# Reshaping a nanobody's interface with a thioredoxin-like protein

The surface this nanobody covers takes in a helix, parts of the neighbouring strands and several loops. It belongs to a thioredoxin-like fold domain-containing protein from Candidatus Saccharibacteria.

Target sequence: MRAVVIYKERSDHAREVDDYMRDYTRQTGKRLEVIDPDSRDGADFCRVYDVVEYPTILALSDDGQVLKQWRGRPLPVIGQVGYYG

Starting nanobody: QLQLVESGGGLVQAGGSMRLSCAASGTFSDDPVGWHRQAPGKQRELVARIIGDTTKYDDSVKGRFTISRDNTKNTVYLQMNSLKVEDTAVYYCAALRLRFSSSGLSAQFYWGQGTQVTVSS

Structure prediction before any mutation:
Amino acid sequence: MRAVVIYKERSDHAREVDDYMRDYTRQTGKRLEVIDPDSRDGADFCRVYDVVEYPTILALSDDGQVLKQWRGRPLPVIGQVGYYG
Amino acid sequence: QLQLVESGGGLVQAGGSMRLSCAASGTFSDDPVGWHRQAPGKQRELVARIIGDTTKYDDSVKGRFTISRDNTKNTVYLQMNSLKVEDTAVYYCAALRLRFSSSGLSAQFYWGQGTQVTVSS
């Protein structure tokens, strides 16, 4: 299981997500993976996963199935995401 | 390393049916797979995709197209029914490989070379 965050690094939500990711690593020892929806591969990822709101956090299985999704703000409690990795 | 080969395209009359296949050279039994199409002069668009047991379709093809997966054959299919002239395009399959490492997420798409579908009136 892995957790990923999809957000725009040049956006109004970027600082909040950056702070969240730092706190996530501090509390869990894990790194929250990042997808840039404005990159070519990130845009294709968002089309496949139907990500239309930012920020979005996905918990994914090893084979890419969505186990949990948190759309938009507020960002979920870190412990909830940390359960998935 | 993962190679995808589309097949099953060709010429068909409007109202007809066609099944496309996307076969992989390696194991992709659980990878997310999408069918995309590109008509002349248009942007490539996602038509259908399958992630595990879940499917999604573009509104223009809902009720007419069905994506399915046969993991024993490492193959994903697109069944196209009630074809229209506007379905004419090159159809591509793409698989998404997600790799998580200490350096971050790698989301790598593997694309086939495409198969032409031409729907005549």

All structures and binding effects described here are computed, and none is measured. Residues are numbered sequentially along each chain, without an antibody numbering scheme. Each mutant is built from the best design so far and compared with it.

## 1. I51P+G104I

The pair I51P+G104I is predicted to underperform the starting design. Binder Ile51, in CDR2, rests against target Val48 and Tyr49, while binder Gly104, in CDR3, only grazes target Arg31 and Glu33. The mutant cannot be placed reliably, so its contacts are unknown. Proline may distort CDR2, or isoleucine may crowd CDR3. The starting design stays.

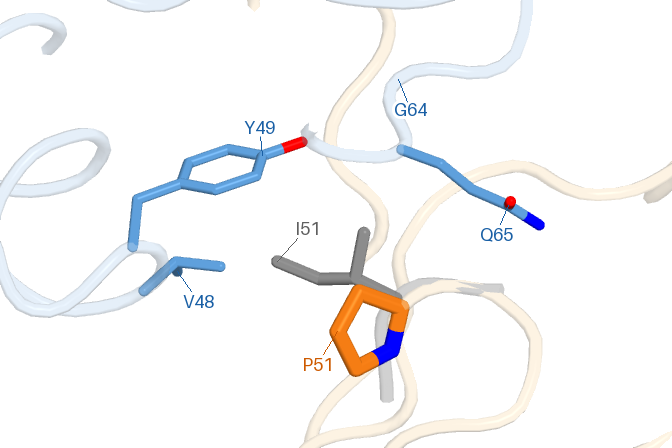
I51P, with the old side chain in gray, the new one in orange, and target Val48, Tyr49, Gly64 and Gln65 in blue. Dashes in these pictures mark polar contacts in a single prediction; a bond that most other predictions lack is treated as absent in the text.

## 2. L96I+L105F

With L96I+L105F, the nanobody is predicted to bind more strongly than the starting design. In CDR3, residue 96 trades target Phe45 and Tyr49 for Val48. Binder Leu105 touches target Val4, Glu33 and Ile35, with a backbone hydrogen bond to Glu33, whereas Phe105 meets target Ile35, Asp41 and Phe45. The larger ring may cover this partly nonpolar patch better, though neither mutation is tested alone. Both are carried forward.

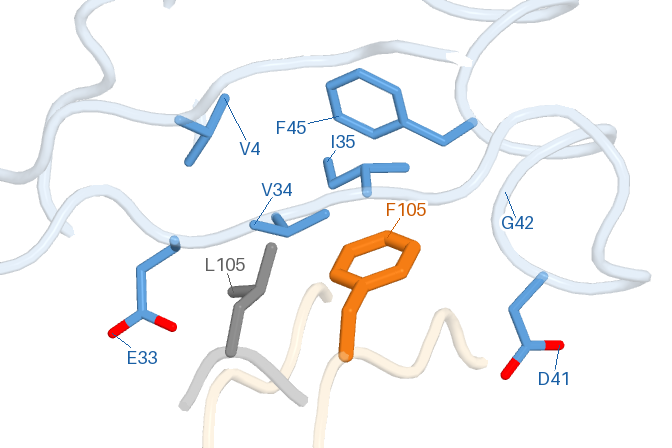
L105F among target residues including Val4, Glu33, Ile35, Asp41 and Phe45.

## 3. F100Q+F109R

For the F100Q+F109R mutant, predicted binding strength shrinks sharply. In CDR3, Phe100 lies across target Arg2, Val4, Glu33, Ile35 and Leu60, and Phe109 covers target Asp44 and Val48. No dependable binding arrangement emerges for the mutant. Exchanging both rings for polar side chains probably sacrifices buried nonpolar surface, but the loss cannot be divided between them. Neither mutation is kept.

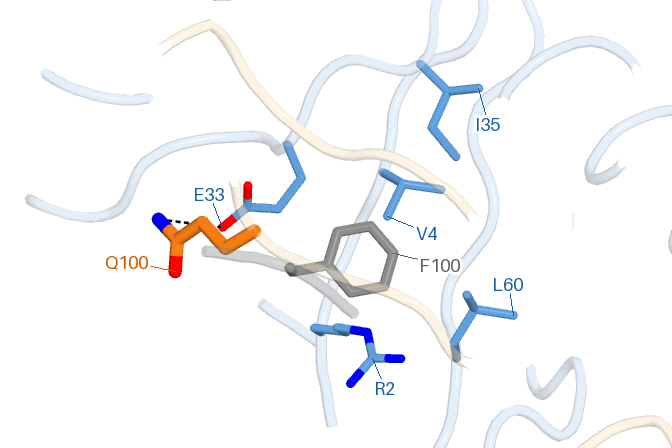
F100Q beside target Arg2, Val4, Glu33, Ile35 and Leu60.

## 4. A107F

The single mutation A107F is predicted to outperform the best design so far. Ala107, in CDR3, touches target Asp41 and hydrogen-bonds to it through the binder backbone. Phe107 gives up that bond but reaches target Ile35 and Phe45 as well as Asp41. Elsewhere, binder Arg44 gains a salt bridge to target Asp44.

The credit here belongs to one mutation, whose ring probably buries hydrophobic surface beyond the reach of a methyl group. A107F is carried forward.

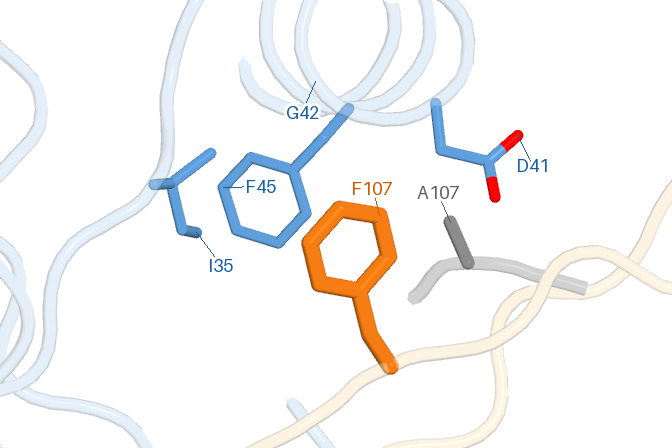
A107F with target Ile35, Asp41, Gly42 and Phe45.

## 5. R49Y+I96L

Next comes R49Y+I96L, which is expected to bind more tightly than the best design so far. In CDR2, binder Tyr49 keeps arginine's contact with target Val48 but loses the hydrogen bond to its backbone. Binder residue 96, leucine again, moves from target Val48 and Tyr49 to Phe45.

Binder Lys56 gains hydrogen bonds to the backbone of target Arg47 and Val48, and binder Asp30 no longer sits close to the like charge of target Asp63. These indirect changes may contribute to the gain. Both mutations are kept.

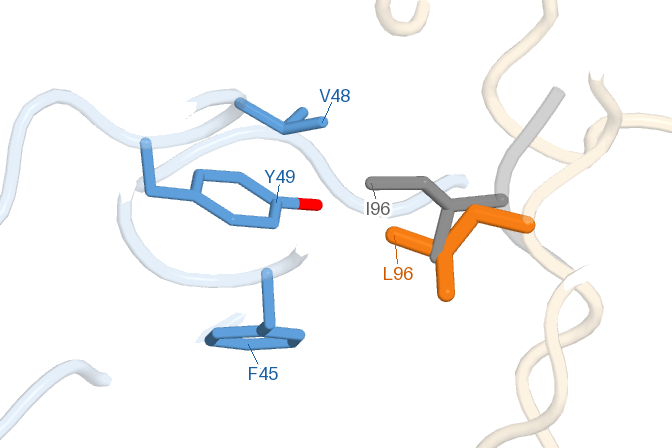
I96L next to target Phe45, Val48 and Tyr49.

## 6. I51L+G104N

For I51L+G104N, modelled binding weakens. Binder Leu51 still meets target Tyr49 but loses isoleucine's contact with target Val48. In CDR3, Asn104 makes a backbone hydrogen bond to target Arg2, which glycine only brushes. The lost packing, or the loss of glycine's flexibility, may outweigh that bond. The mutant is set aside.

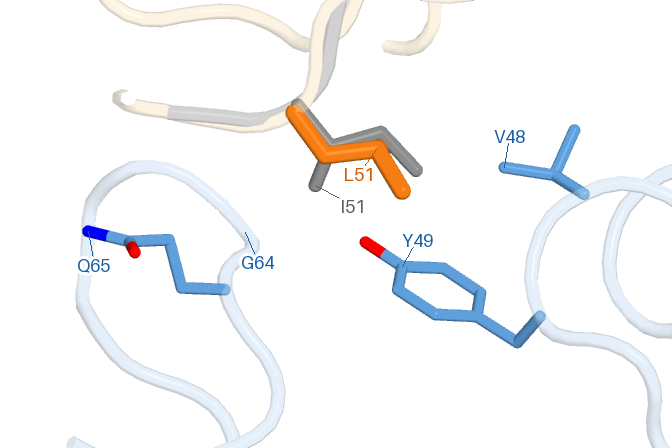
I51L with target Val48, Tyr49, Gly64 and Gln65.

## 7. S103D+F109R

The set S103D+F109R is predicted to fall far below the best design so far. In CDR3, Ser103 makes a backbone hydrogen bond to target Arg31, whereas Asp103 finds no lasting partner. Binder Phe109 spans Asp41, Asp44, Phe45 and Val48 on the target helix, and Arg109 offers only a salt bridge to target Asp44.

The nanobody shifts, and its Arg44 loses its own bridge to that aspartate. A charge pair seems a poor exchange for broad aromatic packing, although S103D may share the blame. Both are dropped.

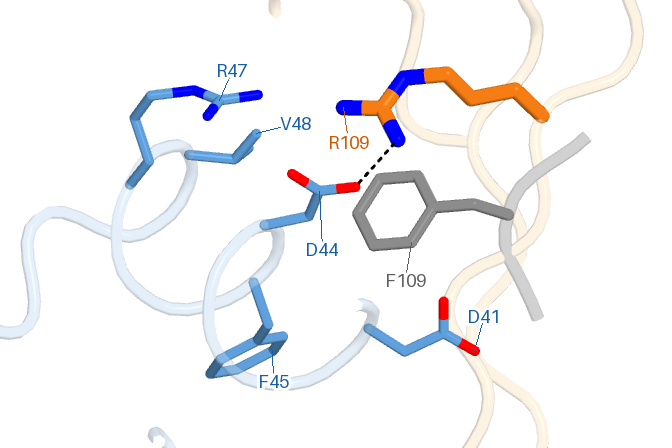
F109R against target Asp41, Asp44, Phe45, Arg47 and Val48.

## 8. G52Y+F105I+F107Y

With G52Y+F105I+F107Y, the nanobody is predicted to bind far more weakly than the best design so far. In CDR2, Tyr52 presses against target Asp63 and Gln65, which glycine hardly reaches. Binder Ile105 retains target Arg2, Val4 and Glu33, and binder Tyr107 retains target Ile35, Asp41 and Phe45.

Binder Asp30 again approaches the like charge of target Asp63, but the contacts do not explain so large a loss. A smaller side chain at 105 or a buried hydroxyl at 107 could matter. None of these mutations is kept.

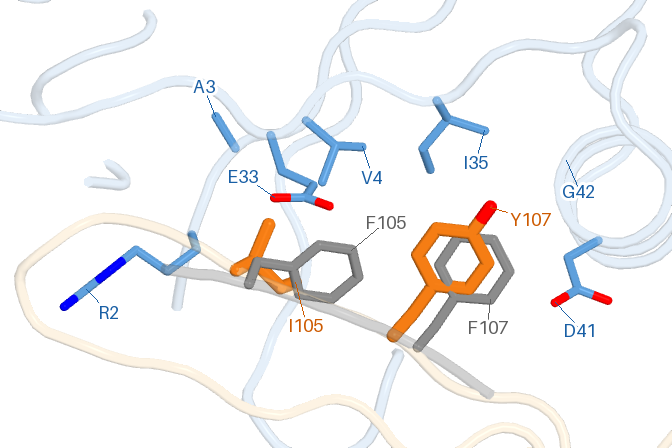
F105I and F107Y with target residues including Arg2, Val4, Glu33, Ile35 and Asp41.

## 9. D30S+I51L

For the D30S+I51L mutant, predicted binding strength stays about level. In CDR1, Asp30 leans on target Asp63, while Ser30 only skims target Asp62 and Asp63. Binder Leu51 this time keeps both target Val48 and Tyr49. New backbone hydrogen bonds, from binder Gly52 to target Asp63 and binder Asp53 to target Gln65, bring no net advantage. The best design so far is unchanged.

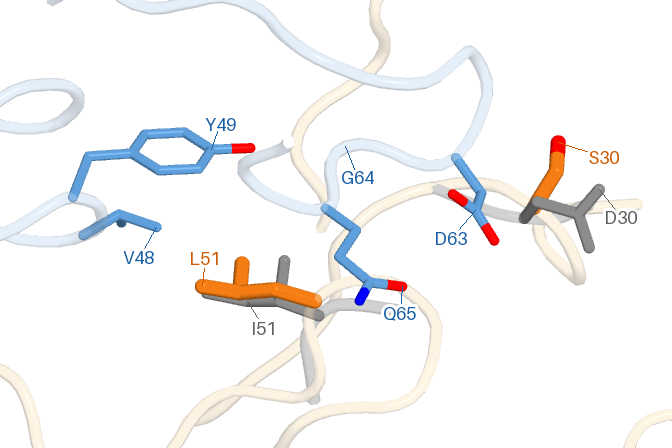
I51L and D30S near target Val48, Tyr49, Asp63, Gly64 and Gln65.

## 10. Q108T

Q108T is predicted to roughly match the best design so far. Neither glutamine nor threonine at this CDR3 position holds a stable contact with the target. That probably explains the tolerance, even though both neighbouring binder residues lie in the interface. Gln108 stays.

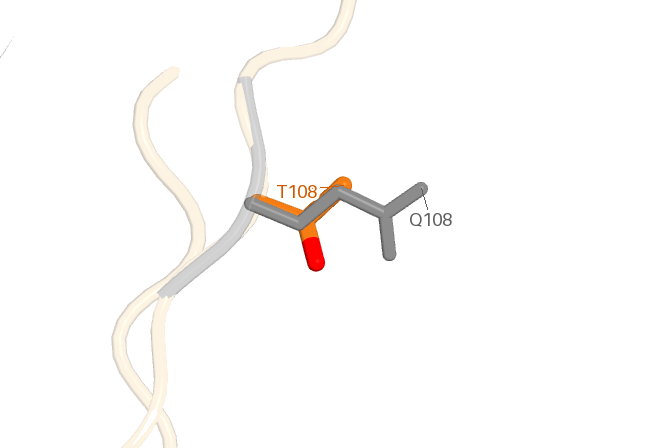
Q108T, with no target residue close enough to be drawn.

## 11. F100M+F107R

The next mutant, F100M+F107R, is expected to bind much more weakly than the best design so far. Binder Phe100 now lies against target Met1, Arg2, Ser61 and Asp62, and binder Phe107 against target Ile35, Asp41 and Phe45. The mutant's position on the target is too uncertain to assign contacts. Arginine plausibly suits the nonpolar part of the 107 site poorly, and methionine lacks the flat face of the ring it replaces. Both are discarded.

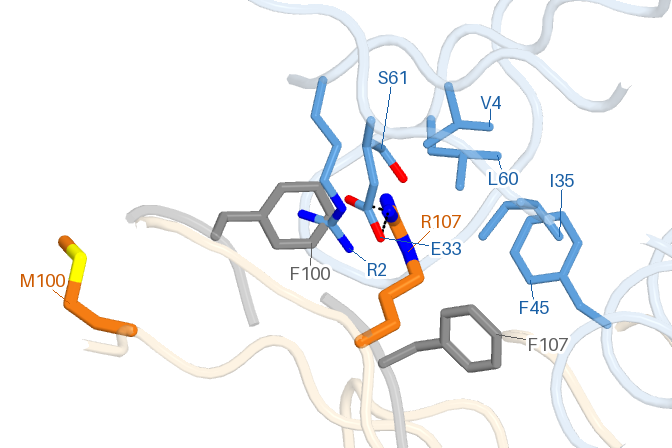
F107R and F100M with target residues including Arg2, Val4, Ile35, Phe45 and Ser61.

## 12. G52S

For G52S, computed binding strength holds about steady. Binder Gly52 makes only glancing contact with target Asp63 and Gln65, and Ser52 adds a hydrogen bond to that aspartate. Such a bond may do little more than replace bonds to water. Gly52 is retained.

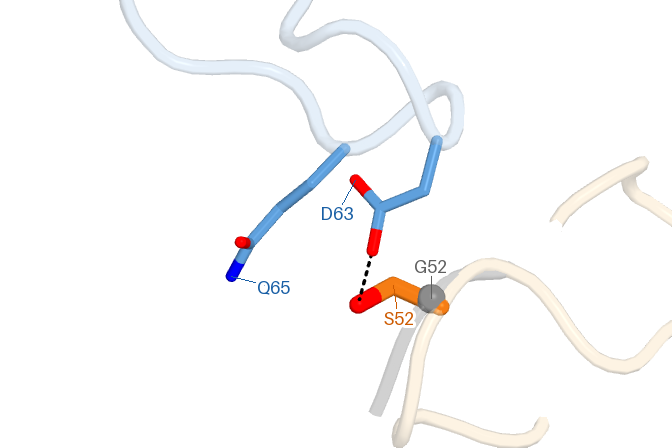
G52S beside target Asp63 and Gln65.

## 13. F28I+D30M+P32V

The CDR1 set F28I+D30M+P32V is predicted to outperform the best design so far. Binder residue 28 has no persistent target contact before or after. Met30 lies along target Asp62 and Asp63, where aspartate meets only Asp63. Binder Val32 settles against target Gly64, which proline merely grazes.

Removing a negative charge beside an acidic loop while fitting it more closely is a plausible explanation, but no single mutation can claim the gain. All three are carried forward.

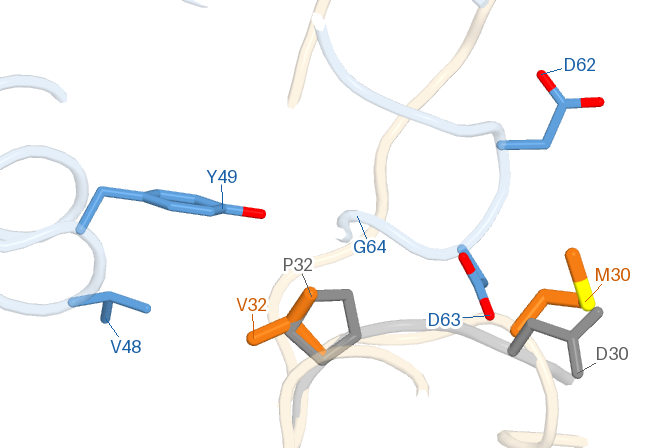
P32V and D30M with target Val48, Tyr49, Asp62, Asp63 and Gly64.

## 14. M30S+I51L

With M30S+I51L, the nanobody is modelled as binding more weakly than the best design so far. Binder Ser30 loses methionine's hold on target Asp62 and Asp63. Binder Leu51 leaves target Val48 and Tyr49 for Asp63, Gly64 and Gln65, making a backbone hydrogen bond to the last. Binder Lys56 also loses its bonds to the backbone of target Arg47 and Val48, so a looser grip on the helix may add to the cost. Neither mutation is kept.

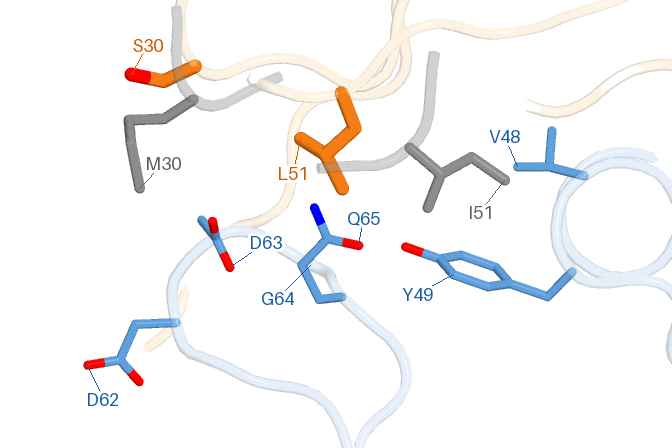
I51L and M30S near target Val48, Tyr49 and Asp62 through Gln65.

## 15. L96K

For the L96K mutant, predicted binding strength drops steeply. Leu96, in CDR3, sits against target Phe45, and with lysine there no trustworthy complex is obtained. Because this mutation stands alone, the loss is its own. The likely cause is the cost of stripping water from a charged group at a hydrophobic site. Leu96 stays.

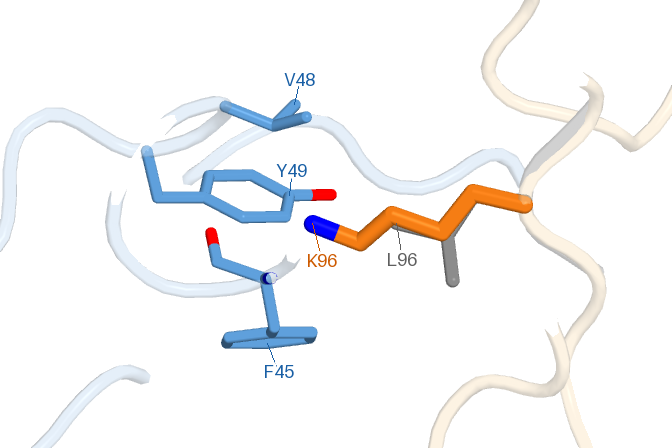
L96K laid onto the earlier design's pose, with target Phe45, Val48 and Tyr49.

## 16. K56L+F109H

The pair K56L+F109H is predicted to underperform the best design so far by a wide margin. In CDR2, Lys56 forms a salt bridge with target Asp50 and hydrogen-bonds to the backbone of target Arg47 and Val48. Leucine touches the latter two but can make neither kind of bond. Binder His109 only skims target Asp41 and Asp44, where phenylalanine covers both along with Phe45 and Val48. The nanobody shifts, perhaps because two anchors weaken together. Both mutations are rejected.

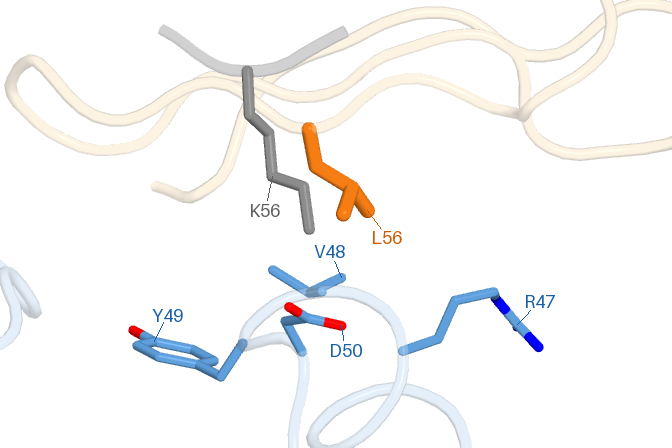
K56L with target Arg47, Val48, Tyr49 and Asp50.

## 17. L96V+F100E

The L96V+F100E mutant is expected to bind far more weakly than the best design so far. Binder Leu96 contacts target Phe45, and binder Phe100 contacts target Arg2 and Asp62, but neither replacement engages the target consistently. Binder Phe105 also loses target Val4 and Glu33. Valine may be too short, and glutamate may be repelled by nearby acidic residues. Neither is kept.

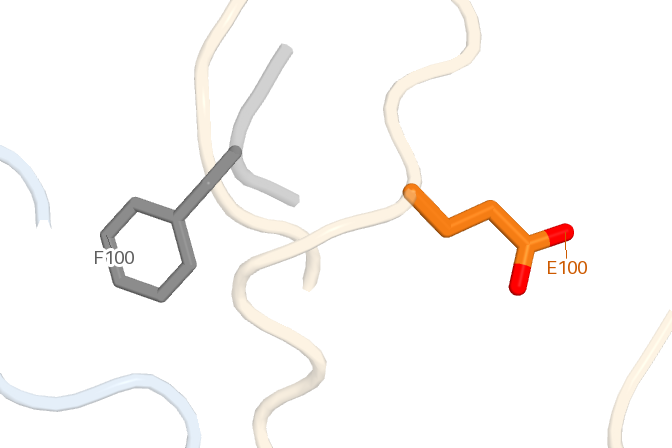
F100E, with the old binder laid onto the new pose and no target residue close enough to be drawn.

## The best design overall

The best design is mutant 13, which is predicted to bind far more strongly than the start. It carries F28I+D30M+P32V+R49Y+L105F+A107F, with position 96 back at its original leucine.

Final nanobody: QLQLVESGGGLVQAGGSMRLSCAASGTISMDVVGWHRQAPGKQRELVAYIIGDTTKYDDSVKGRFTISRDNTKNTVYLQMNSLKVEDTAVYYCAALRLRFSSSGFSFQFYWGQGTQVTVSS

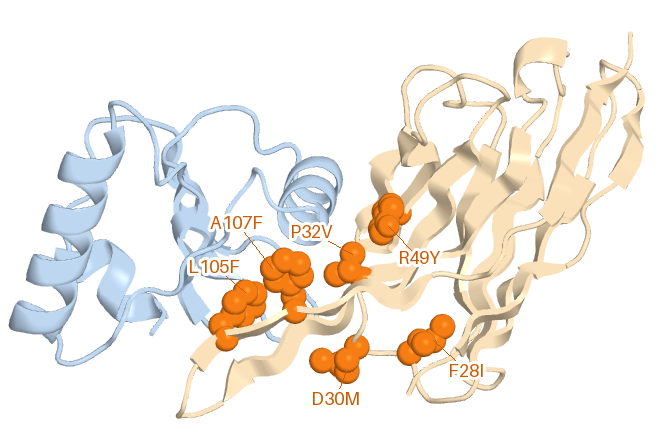
The whole final complex, with the target in pale blue, the binder in pale orange and the side chains that differ from the start as orange spheres.

## What this target wants from a binder

The predictions favor a hydrophobic, largely aromatic CDR3. Binder Phe107 and Phe109 cover the target helix around Phe45, Phe105 lies over target Val4, Glu33 and Ile35, and Phe100 sits by target Arg2. Of these, only Phe107 has its benefit shown in isolation. Binder position 96 suits leucine or isoleucine.

Around this core, the predictions favor keeping binder Ile51 against target Val48 and Tyr49, with the binder's own Tyr49 alongside, and binder Lys56 paired with target Asp50. Uncharged Met30 and Val32 in CDR1 appear to suit the target loop from Asp62 to Gly64. Binder position 52 tolerates serine and 108 tolerates threonine, without gain.

The main thing to avoid is charge or added polarity at binder positions 96, 100, 107 and 109. Every mutant with such a change is predicted to bind far more weakly, although only L96K is tested alone. Despite this surface's many acidic residues, the predictions favor preserving nonpolar packing over trading it for a new salt bridge.